Mutational study of a nanobody designed against shikimate kinase

The target is a shikimate kinase from Eubacteriales, an enzyme that phosphorylates shikimate on the route to aromatic amino acids. The site is a largely helical surface, rich in lysine and glutamate, with scattered hydrophobic side chains. All structures and binding changes described here come from computational prediction, not measurement.

Target sequence: MKKNILLIGMPGCGKSSIGKALSKSMDLKYIDMDDYIEKKTGKAISELFEKGEDYFRDIETECAKEISNMENMLISAGGGIILRKENMDFLKKTSTVIFINRSVKNLLKSKNLGANRPLLKDNENHIYKLYNDRIGLYKKYADIEVDNNGYFKNCVEEIMRKIR

Starting nanobody sequence: QVQLVESGGGLVQAGGSLRLSCAASGFPFSVFTMAWYRQAPGKEREWVAAIFGSRGITKYADSVKGRFTISRDNAKNTVYLQMNSLKPEDTAVYYCYVLLADEYWGQGTQVTVSA

Folding the sequences together gives this model.
């Protein structure tokens, strides 16, 4: 159908692991948008945020436009990609959008929170606030929603069935 | 096929100026970030400057800020590097660069700055 698949969801929802498994199963090239941004700028995501969130978001928008012009990609987007309509206008043109929904309880069990995600480094009330602020946008932009609160392979299999 | 062809290098005295050009083809030029790198003898390639597609955002290495200006002409599919106040330490081969799904490099153009 569309040239690309885009995964969206909260940090820690499983975008990277699910994305890599899907890309192998579907013979797509995997790309992490935060890695892409770091290669373009020569700076870590945390360094970009130190200059201001809008500074980072402007760069993220430019990278969304670049990536939307690629094909045969499985794209893992940062948790905040949905905060600018412009990002989603670019990406939805060429991508089927999959929201990976993982409960806040299970997000809090993730041991990788906070490493390169400055908005998640503090406490669990912050994660609840982010989820509540963003859940409506994830659902609005998604073509497909799947739950990732059970077994990993069940989530991957459900995505593959729903893409048909 | 992606092609990047640099030109405009040469010999110049310290304090002088040069303008490098890179003609690009084989991809949607106006969309993608273009960059310049350089490699001095016996050293690794280092990033110099980048210019983003539609917003015209520019970034520079600290060593060249205020002296170098990157620009682009989307009608000509060309990116430029205006190098002013040149120093002997700017002596290097300068490479045009684009990151798509893969990395692409030009063949390079030599810039030599004499004391």
């Amino acid at each position: 159908m569309k040239k690309n698949i885009l995964l969206i969801g909260m940090p820690g929802c499983g975008k990277s692991s699910i994305g890599k498994a899907l890309s192998k199963s579907m013979d797509l090239k995997y790309i992490d948008m935060d890695d892409y941004i770091e290669k373009k700028t020569g700076k870590a995501i945390s360094e970009l945020f130190e200059k201001g969130e809008d500074y980072f978001r402007d760069i993220e928008t430019e990278c969304a436009k670049e990536i939307s012009n690629m094909e045969n990609m499985l794209i893992s987007a940062g948790g905040g990609i949905i905060l600018r309509k412009e990002n989603m206008d670019f990406l939805k043109k060429t991508s089927t959008v999959i929201f990976i929904n993982r409960s806040v309880k299970n997000l809090l069990k993730s041991k990788n929170l906070g490493a390169n995600r400055p908005l998640l480094k503090d406490n669990e009330n912050h994660i609840y606030k982010l989820y509540n602020d963003r859940i409506g946008l994830y659902k609005k932009y998604a073509d497909i929603e799947v739950d990732n609160n059970g077994y990993f392979k069940n989530c991957v299999e459900e995505i593959m069935r729903k893409i048909r | 096929q992606v092609q990047l062809v640099e030109s405009g290098g040469g010999l110049v005295q310290a304090g002088g100026s040069l303008r490098l050009s890179c003609a690009a083809s084989g991809f949607p030029f106006s969309v993608f970030t273009m960059a310049w790198y350089r490699q001095a003898p016996g050293k690794e390639r280092e990033w110099v400057a980048a210019i983003f597609g539609s917003r015209g955002i520019t970034k520079y290495a600290d060593s060249v800020k205020g002296r170098f200006t990157i620009s682009r002409d989307n009608a000509k599919n060309t990116v430029y590097l205006q190098m002013n106040s040149l120093k002997p330490e700017d002596t290097a081969v300068y490479y045009c660069y684009v990151l798509l799904a893969d990395e692409y490099w030009g063949q390079g153009t030599q810039v030599t700055v004499s004391a």

Numbering is sequential along each chain and follows no antibody scheme. Initially, CDR1 lies against target Glu66 and Asn69, CDR2 gathers around target Glu62, and CDR3 reaches target Lys29, Tyr36, Lys39 and Lys40. Each variant is built on and compared with the working design, the best one so far.

Judged against the starting design, V31I in CDR1 confers no change in predicted binding. Val31 packs on target Glu66 and Asn69, whereas the longer isoleucine keeps only Asn69. The extra carbon seems to bring no advantage, and valine stays.

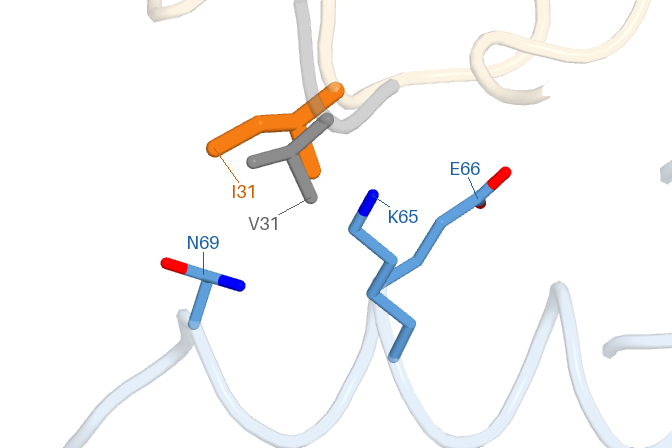
V31I near target Lys65, Glu66 and Asn69, with the old side chain gray, the new one orange and target residues blue. In every panel, a dashed line is a polar contact in that particular model; the text follows the consensus of the predictions, so the two can differ.

For L100M in CDR3, the computed outcome is positive for binding. Leucine and the more flexible methionine both merely graze target Tyr36 and Met70, so direct contacts do not explain the gain. A new salt bridge from binder Glu103 to target Lys39 may contribute. Met100 enters the working design.

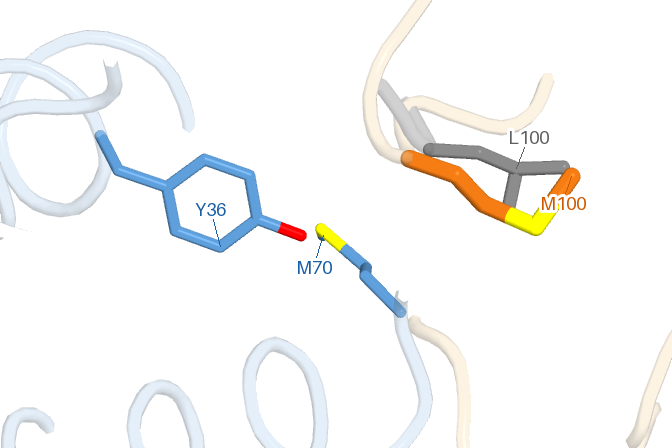
L100M beside target Tyr36 and Met70.

The S54Y variant, in CDR2, shows better predicted binding. In the working design, Ser54 offers only a backbone hydrogen bond to target Glu62. Tyrosine keeps it, packs against target Thr61, Glu62, Lys65, Glu86 and Phe90, and hydrogen bonds to Glu86. A ring with a polar tip plausibly suits this mixed patch, and Tyr54 is carried forward.

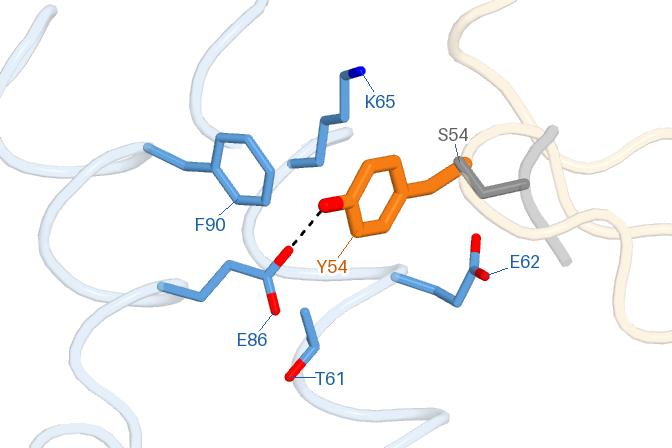
S54Y among target Thr61, Glu62, Lys65, Glu86 and Phe90.

The pair F32L/L99M weakens predicted affinity and is discarded. In CDR3, Met99 reproduces leucine's contacts with target Tyr36, Lys39 and Lys40. In CDR1, Leu32 keeps target Glu66 but loses Met70, and neighbouring Val31 loses its packing. Removing the ring is the likelier cause, although neither mutation is tested alone.

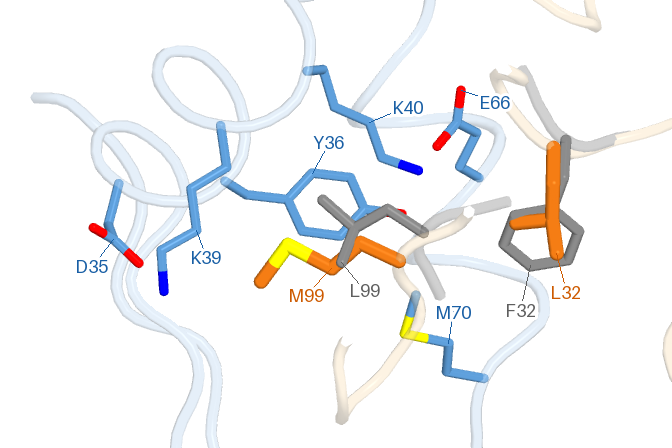
F32L/L99M with target Tyr36, Lys39, Lys40, Glu66 and Met70.

T33P in CDR1 sharply lowers predicted affinity. Thr33 packs on target Lys40 and hydrogen bonds to Glu66 through both backbone and side chain; with proline, no reliable bound arrangement emerges. Proline has neither an amide hydrogen nor a hydroxyl and restricts the backbone, any of which could undo this anchor. Threonine is retained.

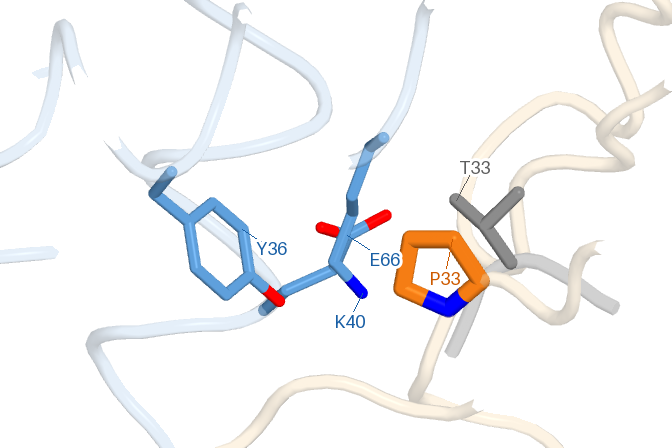
T33P with target Tyr36, Lys40 and Glu66.

T58I in CDR2 emerges as an upgrade to modelled binding. Neither threonine nor isoleucine makes lasting contact with the target, so the interface offers no explanation. An indirect effect on the loop's shape is possible. Ile58 joins the working design.

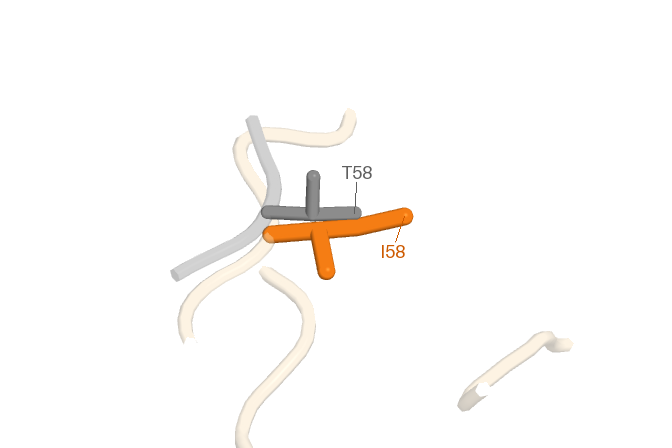
T58I, with no target residue near enough to be drawn.

Relative to that design, F32K/G53V confers greatly diminished predicted binding. Phe32 packs on target Glu66, Asn69 and Met70, but lysine only brushes Glu66 despite their opposite charges, and binder Val31 again loses its packing. In CDR2, Val53 makes a backbone hydrogen bond to target Glu62, which glycine scarcely reaches. The lost aromatic surface and the added bulk may both be costly, and neither mutation is kept.

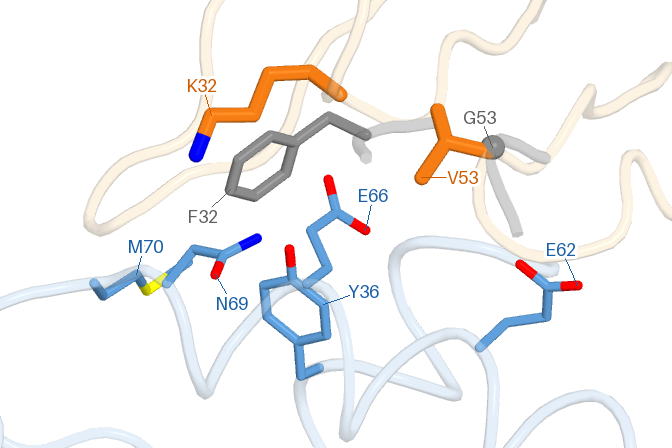
F32K/G53V near target Glu62, Glu66, Asn69 and Met70.

The computed result for F32W/K59E is a gain in binding. Trp32 covers the same three target residues as phenylalanine with a larger ring. In CDR2, Glu59 preserves lysine's packing and hydrogen bond with target Tyr55, adds packing on target Thr41 and Lys43, and forms a salt bridge with target Lys51. Binder Trp47 and Phe52 also gain packing on Thr41. An acid seems well matched to the nearby lysines, but the two contributions cannot be separated. Both mutations are adopted.

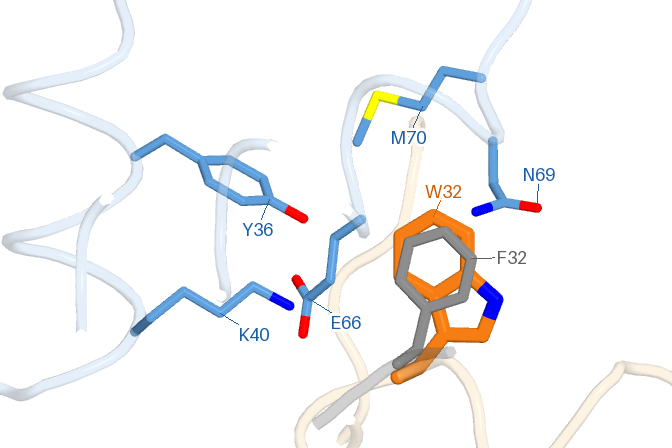
F32W with target Tyr36, Lys40, Glu66, Asn69 and Met70.

The V31I/Y54S variant shows essentially unchanged predicted binding. Ile31, like valine, packs on target Asn69. Serine gives up all of tyrosine's side-chain contacts, while binder Arg55 gains a salt bridge to target Asp58 and packing on Glu62. This may compensate, and it suggests that the earlier benefit of tyrosine depends on its context. The working design keeps Val31 and Tyr54.

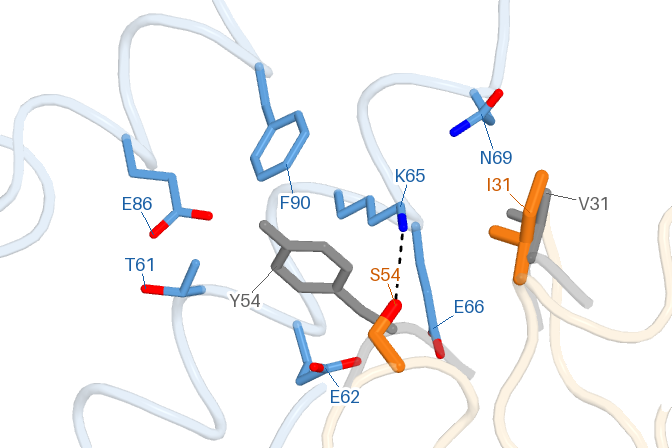
V31I/Y54S with target Thr61, Glu62, Lys65, Asn69, Glu86 and Phe90.

R55Y/L99R reduces predicted affinity and is set aside. At binder position 55, tyrosine trades a salt bridge with target Glu86 for a hydrogen bond and packs on target Asp58, Thr61 and Glu62. Arg99 retains packing on target Tyr36 but loses it on Lys39 and Lys40. A positive charge beside these lysines could be unfavourable, though the substitution at 55 may share the blame.

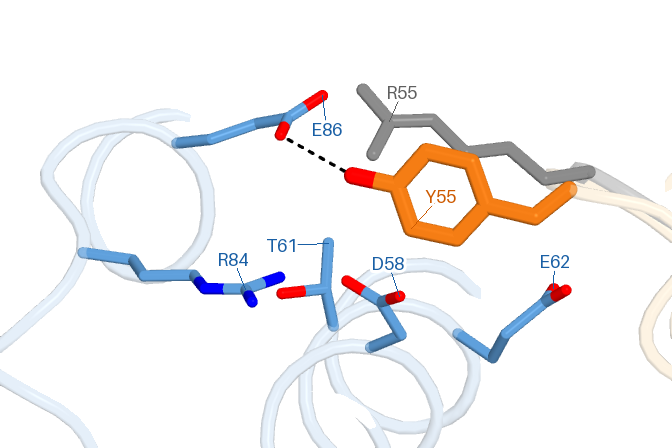
R55Y near target Asp58, Thr61, Glu62, Arg84 and Glu86.

T33S keeps modelled affinity about where it was. Serine preserves both hydrogen bonds to target Glu66 and replaces packing on Lys40 with a hydrogen bond. Taken with the proline result, this suggests that the polar bonds matter more than threonine's methyl group. Thr33 remains.

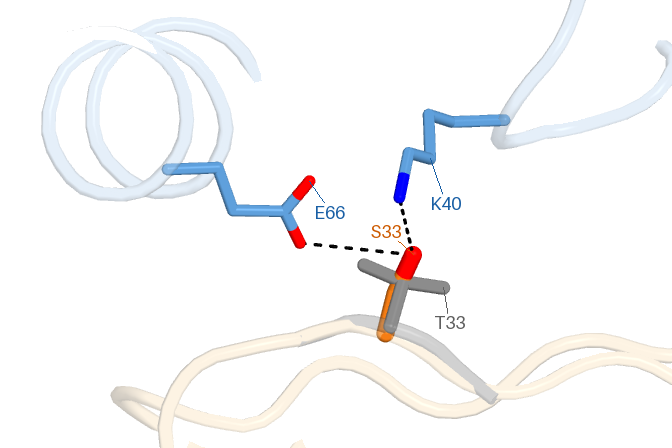
T33S with target Lys40 and Glu66.

G53L amounts to a downgrade in predicted binding. Like glycine, leucine hardly meets target Glu62, but the surrounding contacts shift: binder Ile57 loses its packing on Glu62 while Arg55 gains some. Glycine is kept, and may allow a tight loop conformation that a bulky side chain disturbs.

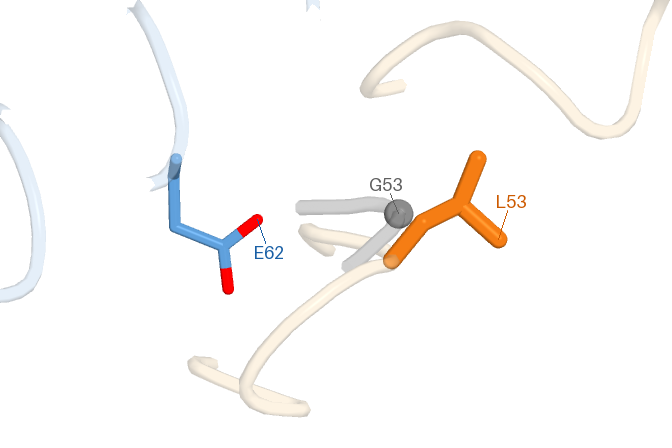
G53L beside target Glu62.

Compared with the working design, G56S confers no appreciable change in predicted binding. Both residues lie at the margin of target Glu62. This CDR2 position appears to tolerate a small side chain without profiting from it, so glycine stays.

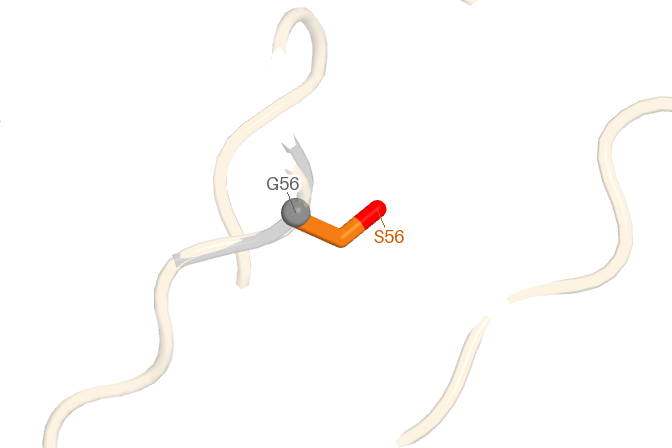
G56S, with no target residue within drawing range.

For R55K, the computed outcome is flat. Lysine keeps the backbone hydrogen bond to target Glu62 but loses both the salt bridge to target Glu86 and the close approach to positively charged target Arg84. The lost attraction and relieved repulsion may roughly cancel. Arg55 is retained.

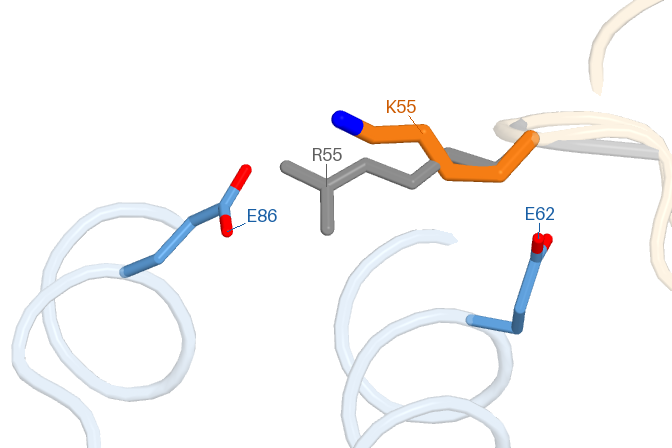
R55K with target Glu62 and Glu86.

The V31L/L99Q variant shows about the same predicted binding and is not adopted. Leu31 only skims target Lys65, Glu66 and Asn69. Gln99 keeps the packing on target Tyr36 and the backbone hydrogen bond to Lys40, but no longer packs on Lys39 or Lys40. Arginine sheds the same contacts, so their loss alone probably does not explain the decline with R55Y/L99R.

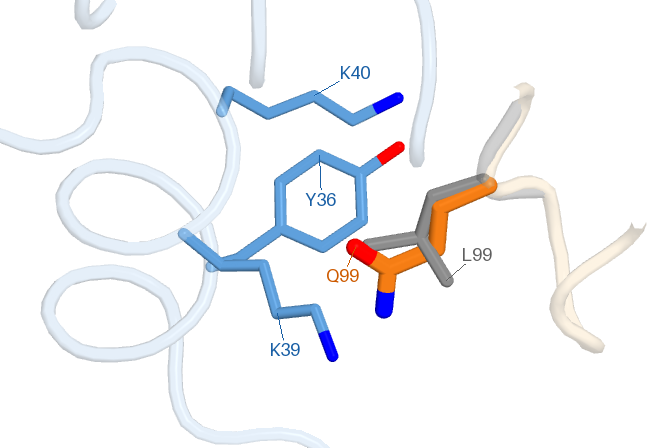
L99Q with target Tyr36, Lys39 and Lys40.

G53V/L99I weakens predicted affinity and is rejected. Ile99 preserves leucine's contacts and adds a backbone hydrogen bond to target Tyr36. Val53 makes little contact with target Glu62, while binder Tyr54 loses packing there and binder Glu59 and Tyr60 lose target Lys43. The result with G53L points to position 53, although a cost from Ile99 is not excluded.

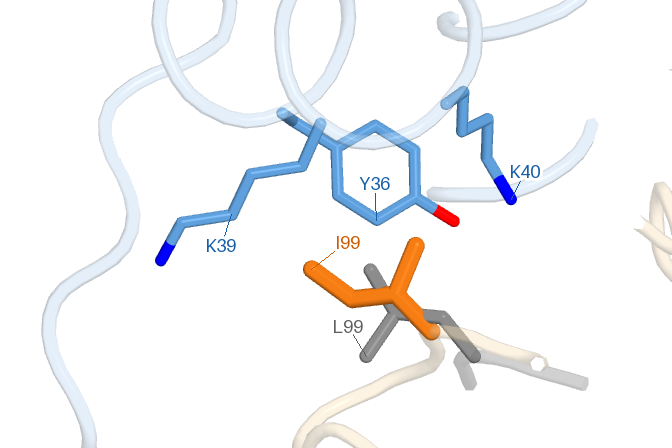
L99I with target Tyr36, Lys39 and Lys40.

The best design overall carries F32W/S54Y/T58I/K59E/L100M. It is predicted to bind far better than the starting nanobody, with a confidently modelled interface.

Final sequence: QVQLVESGGGLVQAGGSLRLSCAASGFPFSVWTMAWYRQAPGKEREWVAAIFGYRGIIEYADSVKGRFTISRDNAKNTVYLQMNSLKPEDTAVYYCYVLMADEYWGQGTQVTVSA

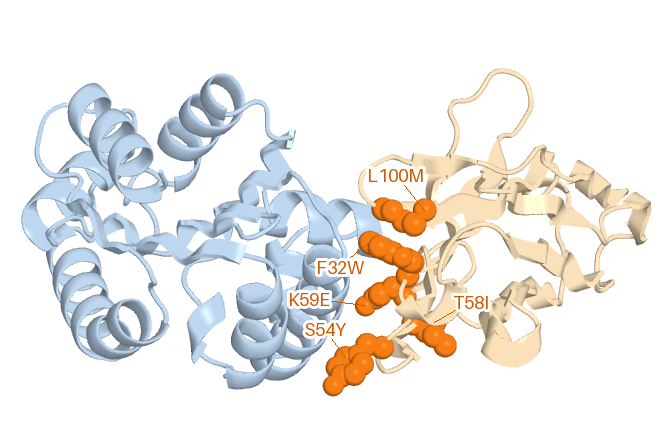
The whole final complex, with the target pale blue, the binder pale orange and side chains that differ from the start as orange spheres.

Against this target, the predictions favour a small hydroxyl-bearing residue at binder position 33, hydrogen bonded to target Glu66, and an aromatic ring at 32 over target Glu66, Asn69 and Met70. In CDR2, they favour glycine at 53 and backbone hydrogen bonds from 54 and 55 to target Glu62. Tyrosine at 54 fits the patch around target Glu86 and Phe90, though it is not indispensable, and either arginine or lysine serves at 55. Glutamate at binder position 59, facing target Lys51, is favoured together with Trp32. At 99, an uncharged residue that packs on target Tyr36 and bonds through its backbone to Lys40 appears sufficient. Binder Ile58 and Met100 help for reasons the contacts leave unclear, while positions 31 and 56 tolerate the modest changes tried. The predictions argue against proline at 33 and bulk at 53 and, on the weaker evidence of paired mutations, against removing the ring at 32 or combining tyrosine at 55 with arginine at 99.